Client: The target is 7,8-dihydroneopterin aldolase from Acidobacteriota: MDQVILSGARLQARIGVTEQERAQPQELVVDVELAVDTREAARTDDLRFSIDYAAVWRKLESVAGLQPYALVETLAERIAAAILEEFPAEAVRVLVRKPGALRSERVDWAGVGITRRRGD

My starting binder is a nanobody, numbered sequentially along its chain: QVQLVETGGGLVQPGGSLRLSCTASGFNISNFYMTWYRQAPGKQRELVAVISPDGSDTNYTDSVRGRFTISRDNTKNMVYLQMNSLKPEDTAVYYCNVLGFSSWGQGTQVTVSS

Modelled complex:
Amino acid sequence: MDQVILSGARLQARIGVTEQERAQPQELVVDVELAVDTREAARTDDLRFSIDYAAVWRKLESVAGLQPYALVETLAERIAAAILEEFPAEAVRVLVRKPGALRSERVDWAGVGITRRRGD
Amino acid sequence: QVQLVETGGGLVQPGGSLRLSCTASGFNISNFYMTWYRQAPGKQRELVAVISPDGSDTNYTDSVRGRFTISRDNTKNMVYLQMNSLKPEDTAVYYCNVLGFSSWGQGTQVTVSS
Repeated sequence: MDQVILSGARLQARIGVTEQERAQPQELVVDVELAVDTREAARTDDLRFSIDYAAVWRKLESVAGLQPYALVETLAERIAAAILEEFPAEAVRVLVRKPGALRSERVDWAGVGITRRRGD
Repeated sequence: QVQLVETGGGLVQPGGSLRLSCTASGFNISNFYMTWYRQAPGKQRELVAVISPDGSDTNYTDSVRGRFTISRDNTKNMVYLQMNSLKPEDTAVYYCNVLGFSSWGQGTQVTVSS
């Protein structure tokens, strides 16, 4: 399955299970992969037949900034739902990485990866 | 769940007309480009027509231009293909889809025979 990919999107979000964690925005790193057949876009060389990745980025920023979140799982679900509502992807993979989540030199990040399809 | 169901196919004589319908369920088509494709036996599936989300922009493959008309009714979540002046070469299974989707419904058979 072909994909349109936005990798390494740096988003500011108020995230965490404690009020202290949510008091200040934290940087999250988000990847999204949108399952879509890209052949018609390539044949026509016309953005109307593809997914505008700048629009995808603006949607990610909007969802991340909409409210505080306790869990990265909640943010990932909201991102997936928003992508499927607005863009013609059959499925979306969302990876949300929270760098330094364990405050350990042995772990670089913790996070969640989800895959959602229309009708899930 | 999410489905696109094609109806309206049948057997017609050359020069005849048919109107195909596509009913979407489980999601709203109003934000998406919608398409009709067809696949004749032994051939690859080919794009026939495309329509913009609000219906204001349409395009057709050359072999059907002037004979087929794609339309949509977003309030009913439906897409249509009016096929006039049918030719034996139009014989195929016709499929409705969102532009960019790779999952296909059952389609509806159109057979044009002399």

Where does it sit?

Consultant: On a target patch that includes loop residues D37, R48, F49 and P88, helix residues E40 and E85, and strand residues E90 and R118. All structures and outcomes here are computed, and none has been tested experimentally.

Client: Binder V50, in CDR2, rests against target F49. Does V50I leave affinity intact?

Consultant: Predicted affinity actually increases. Isoleucine keeps that contact, and its extra carbon probably fills the space beside the ring better. V50I enters the parent sequence, the best design so far.

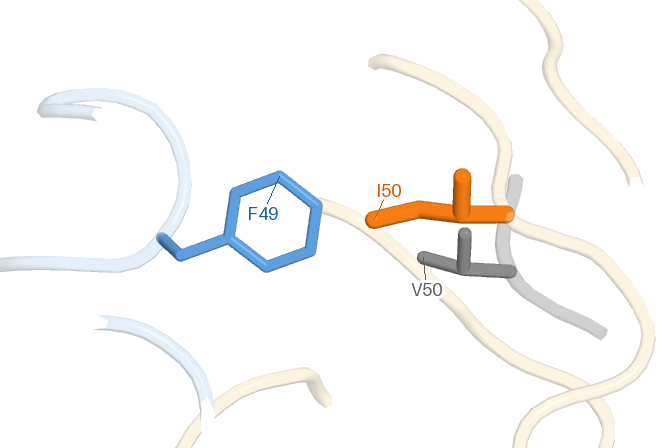
V50I beside target F49, with the old side chain gray, the new one orange and target residues blue. Throughout, dashed lines are the polar contacts of just the one model drawn; the description keeps to bonds found in a majority of the models.

Client: In CDR3, F101 lies against target P88, E90 and R118. Would the binder bind better or worse after F101D?

Consultant: Far worse, by prediction, with no reliable placement on the target. Aspartate removes a broad nonpolar surface and brings negative charge near target E90, and either could hurt. F101 stays.

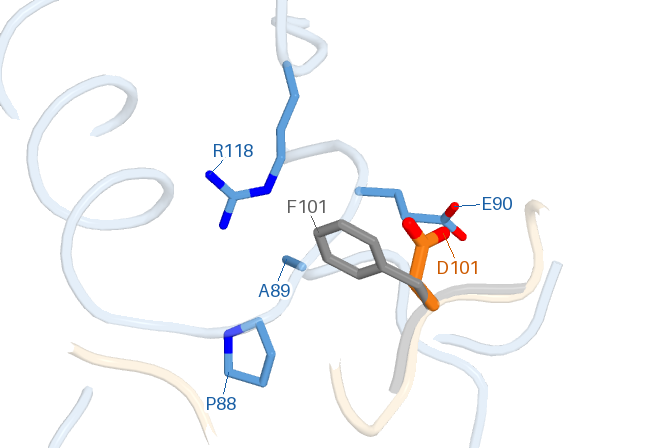
F101D, overlaid on the parent's pose, with target P88, A89, E90 and R118.

Client: N31, in CDR1, hydrogen-bonds to the backbone of target E85. Would N31Y+F101I, which also replaces that CDR3 ring, likely compromise the hold?

Consultant: Yes, severely, in the model, which finds no convincing arrangement. The lost amide, the lost ring or both could be responsible. Neither edit is kept.

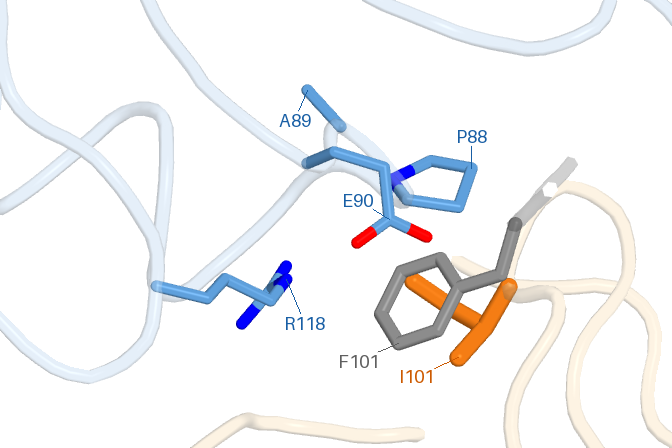
F101I with target P88, A89, E90 and R118.

Client: In CDR3, L99 touches target E40 and F49, while S102 bonds to target E90 through backbone and side chain. After L99V+S102R, is binding more or less avid?

Consultant: More avid, the prediction suggests. V99 touches only target F49, and R102 retains just the backbone bond. Arginine may suit the acidic surroundings, but the contacts don't explain the gain or say which edit supplies it. Both join the parent sequence.

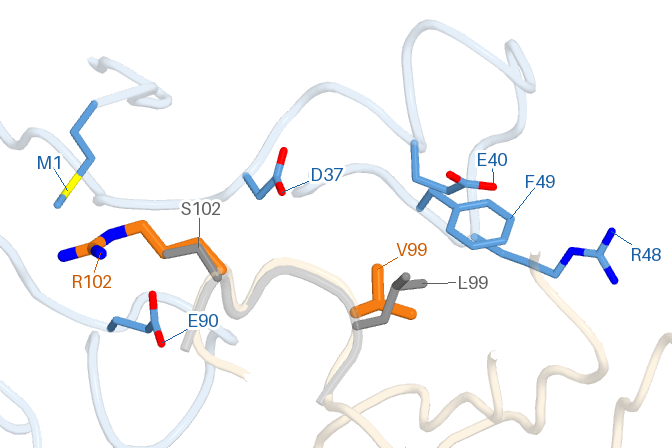
L99V+S102R among target M1, D37, E40, R48, F49 and E90.

Client: N59, in CDR2, only grazes target R48. What's the binding verdict on N59S?

Consultant: Favorable: stronger predicted binding. Serine hydrogen-bonds to target R48, which now also meets binder I50. The shorter side chain probably lets the arginine settle closer. N59S is carried forward.

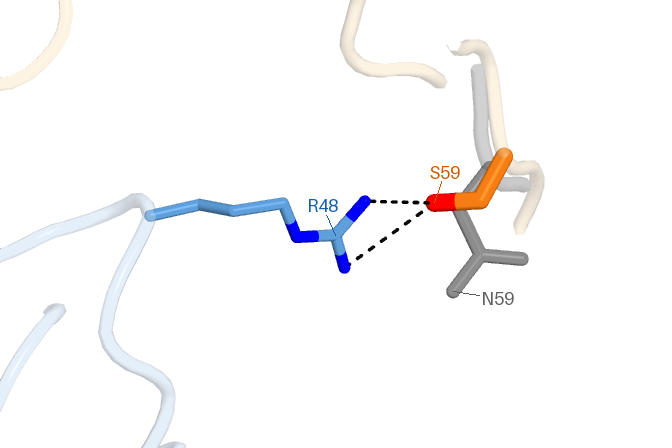
N59S next to target R48.

Client: R102 now leans on target M1 and D37, besides its backbone bond to E90. Hypothetically, would R102P make binding worse or better?

Consultant: Much worse, as modelled. Proline touches only target M1, and binder F32, F101 and S103 each lose a contact. Proline has no backbone NH to donate and restricts the chain, which probably disrupts the pairing with target E90. R102 remains.

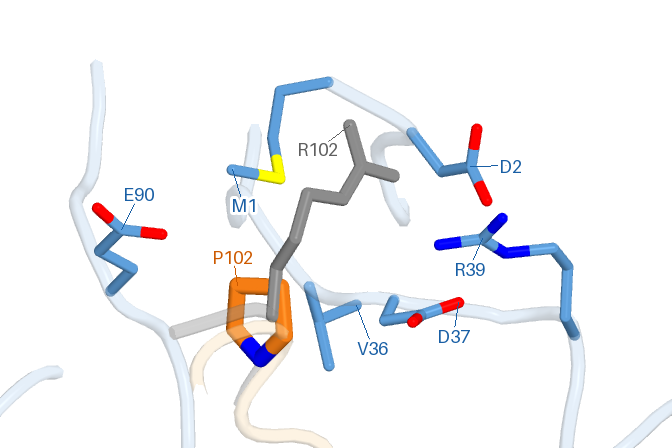
R102P with target M1, D37, R39 and E90.

Client: F27, in CDR1, just brushes target R118, and G100, in CDR3, bonds backbone to backbone with target D37. Does F27Y+G100L preserve affinity?

Consultant: Better than that: computed affinity rises. Y27 settles against target R118. L100 keeps the backbone bond and nestles among target V36, F49, I51 and P88, while binder F101 gains target A89. Filling a nonpolar pocket that glycine leaves empty is a plausible reason, though the tyrosine may contribute too. The parent sequence takes both.

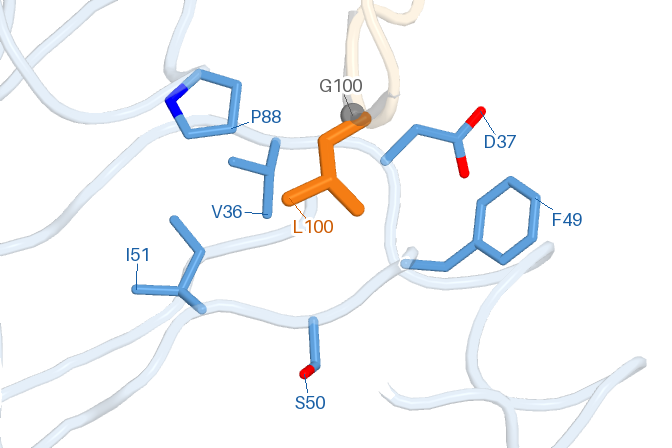
G100L among target V36, D37, F49, I51 and P88.

Client: S103, in CDR3, bonds to target E90 through both backbone and hydroxyl. Is binding better or worse after S103K?

Consultant: Far worse, the model indicates. Lysine makes no lasting contact. Binder Y27 gains a hydrogen bond to target R118, but L100 loses its backbone bond, and F32 and F101 each lose a contact. Opposite charge apparently cannot replace a short, well-placed hydroxyl. S103 stays.

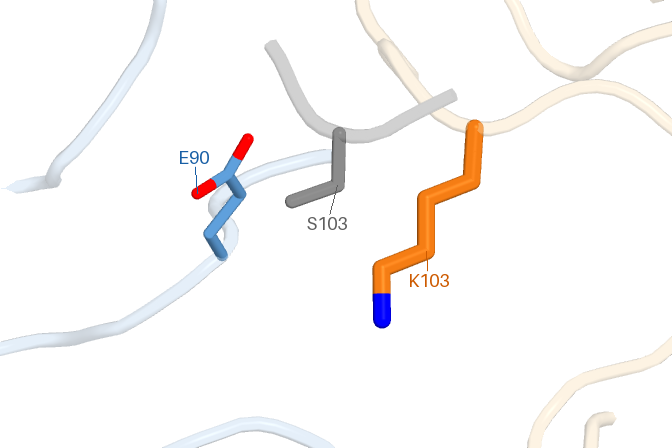
S103K near target E90.

Client: F101 now covers target P88, A89, E90 and R118. Would F101A likely compromise the binder's hold?

Consultant: Yes, a large loss is predicted. Alanine keeps no stable contact, binder R102 and S103 lose their backbone bonds to target E90, and binder F32 leaves target R118. The ring seems to brace its neighbors, so it is retained.

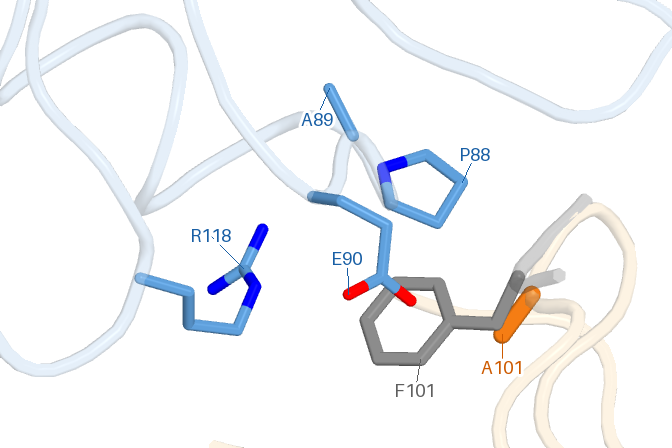
F101A with target P88, A89, E90 and R118.

Client: I50 touches target R48 and F49, and L100 fills the nonpolar pocket while bonding to target D37. After I50V+L100I, does the nanobody bind more or less avidly?

Consultant: Much less avidly, it seems from the prediction, and no dependable complex emerges. The starting design docks with V50, so I suspect isoleucine's branch near the backbone fits poorly at 100, but this mutant cannot separate the two. Both are dropped.

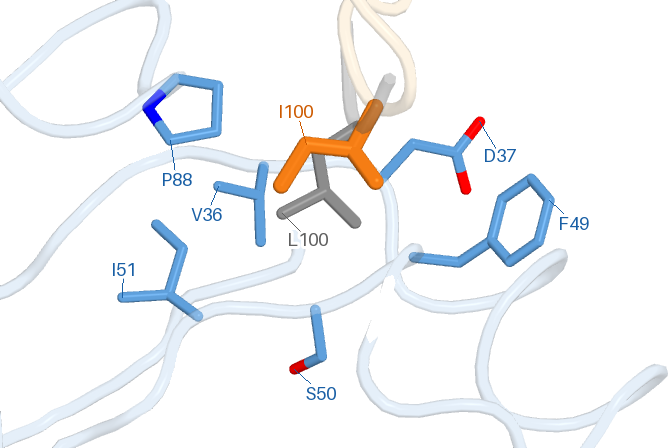
L100I among target V36, D37, F49, I51 and P88.

Client: What's the verdict on F101I alone, replacing the ring that spans target P88, A89, E90 and R118?

Consultant: Strongly unfavorable: much weaker predicted binding. Isoleucine reaches only target P88 and E90. Binder L47, in the framework, picks up target F49, but S103 loses both bonds to target E90 and F32 slips off target R118. Together with the aspartate and alanine results, this suggests the position needs a large, flat side chain. F101 stays.

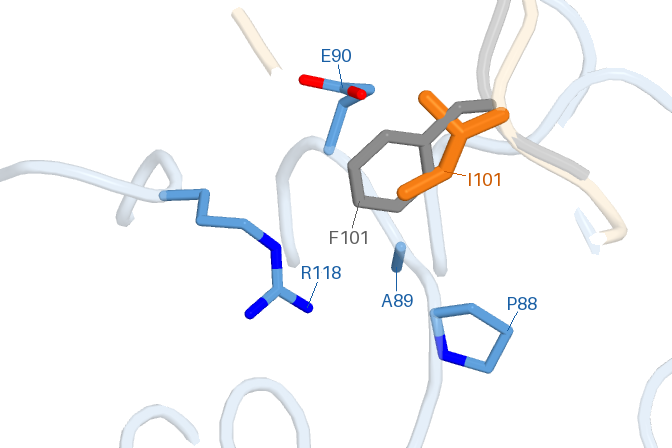
F101I against target P88, A89, E90 and R118.

Client: In the current parent sequence, R102 still contacts target M1, D37 and E90, and lies near positively charged target R39. Would R102P make binding worse or better here?

Consultant: Far worse in the prediction, this time without a trustworthy pose. Any relief from charge repulsion seems outweighed by proline's effect on the backbone. Serine and arginine both allow the bond to target E90. R102 is kept.

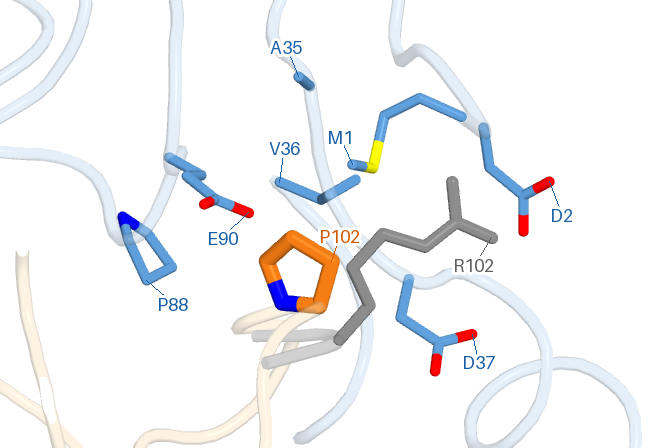
R102P with target M1, D2, D37 and E90.

Client: S59 hydrogen-bonds to target R48, and V99 touches target F49. Does S59T+V99A leave affinity intact?

Consultant: Yes, predicted affinity is about the same. Threonine preserves the bond, alanine still reaches target F49, and binder T35 now meets that ring too. Both positions seem to tolerate similar small residues. With no clear gain, the parent sequence stands.

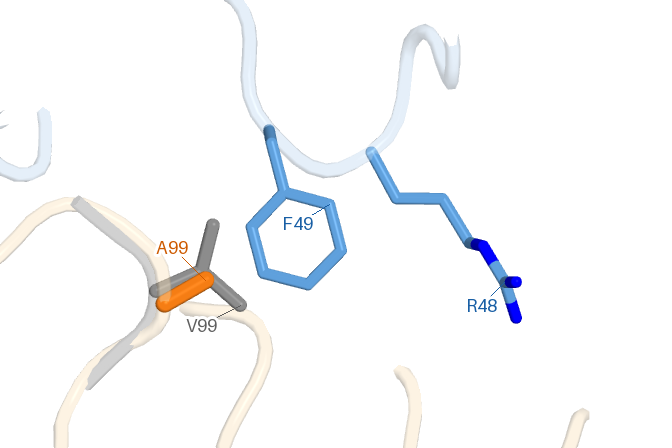
V99A beside target R48 and F49.

Client: In CDR1, F32 sits against target F87, P88 and R118, and Y33 against target R48. Would the binder do better or worse with F32L+Y33F?

Consultant: Much worse, according to the model, which cannot place it with confidence. Leucine may cover less surface than the ring, or the tyrosine hydroxyl may matter in a way the contacts don't show. Neither edit is adopted.

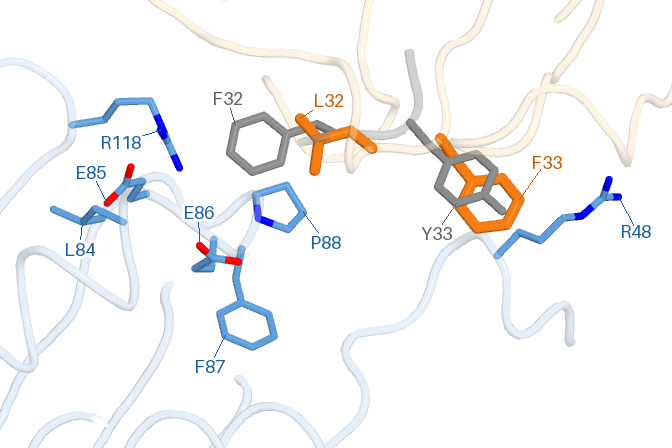
F32L+Y33F with target R48, F87, P88 and R118.

Client: N31 still bonds to the backbone of target E85. Would N31E likely compromise the hold?

Consultant: Yes, the predicted hold weakens sharply, leaving no credible pose. Glutamate cannot donate a hydrogen bond as the amide can, and it adds negative charge near target E85 and E86. Both probably count against it. N31 stays.

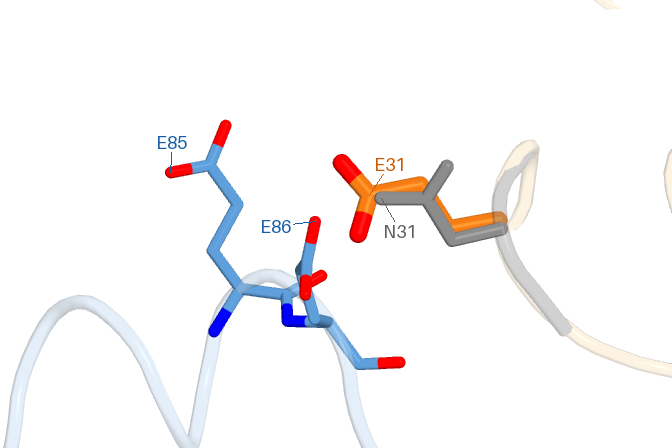
N31E, overlaid on the parent's pose, beside target E85 and E86.

Client: F32 contacts target F87, P88 and R118, and R102 contacts target M1, D37 and E90. After F32L+R102F, is binding more or less avid?

Consultant: Far less avid, as computed, with no well-defined complex. Both mutants containing F32L fare badly, which casts suspicion on it, but it never appears alone. Phenylalanine may also be ill-suited to the charged surroundings of 102. Both edits are discarded.

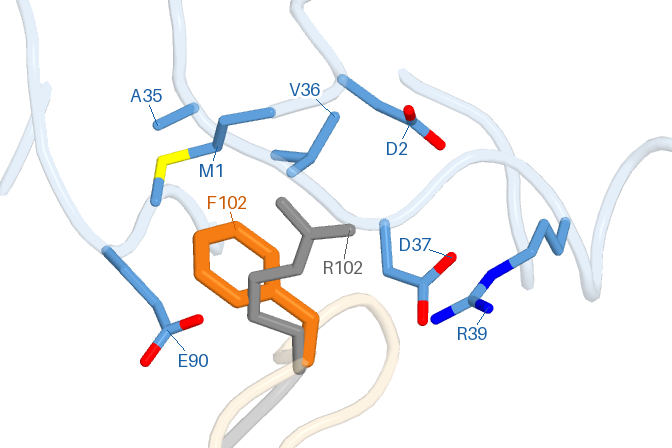
R102F among target M1, D37, R39 and E90.

Client: Which design is best overall?

Consultant: The one carrying F27Y+V50I+N59S+L99V+G100L+S102R. Its predicted binding is far better than the start's, although the modelled interface is only moderately confident.

Its sequence is: QVQLVETGGGLVQPGGSLRLSCTASGYNISNFYMTWYRQAPGKQRELVAIISPDGSDTSYTDSVRGRFTISRDNTKNMVYLQMNSLKPEDTAVYYCNVVLFRSWGQGTQVTVSS

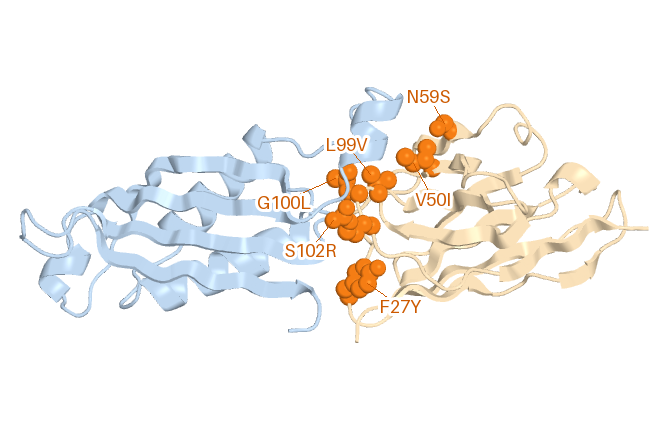
The final complex, with the target pale blue, the binder pale orange and the side chains that differ from the start as orange spheres.

Client: So what does this target want from a binder?

Consultant: The predictions favor an interface centered on CDR3. That means leucine at 100 for the pocket of target V36, F49, I51 and P88, and phenylalanine at 101 across target P88, A89, E90 and R118. They also favor backbone bonds from binder 100 to target D37 and from 102 and 103 to target E90, with serine's hydroxyl at 103.

Around that core, they favor isoleucine at 50, a small hydroxyl residue at 59 for target R48, and asparagine at 31 for the backbone of target E85. A small nonpolar residue suffices at 99. Aromatics at 27, 32 and 33 and arginine at 102 belong to the best design, though their separate contributions are uncertain.

They argue against losing the ring at 101, and against proline at 102, lysine at 103 and glutamate at 31. More tentatively, they disfavor isoleucine at 100 and leucine at 32.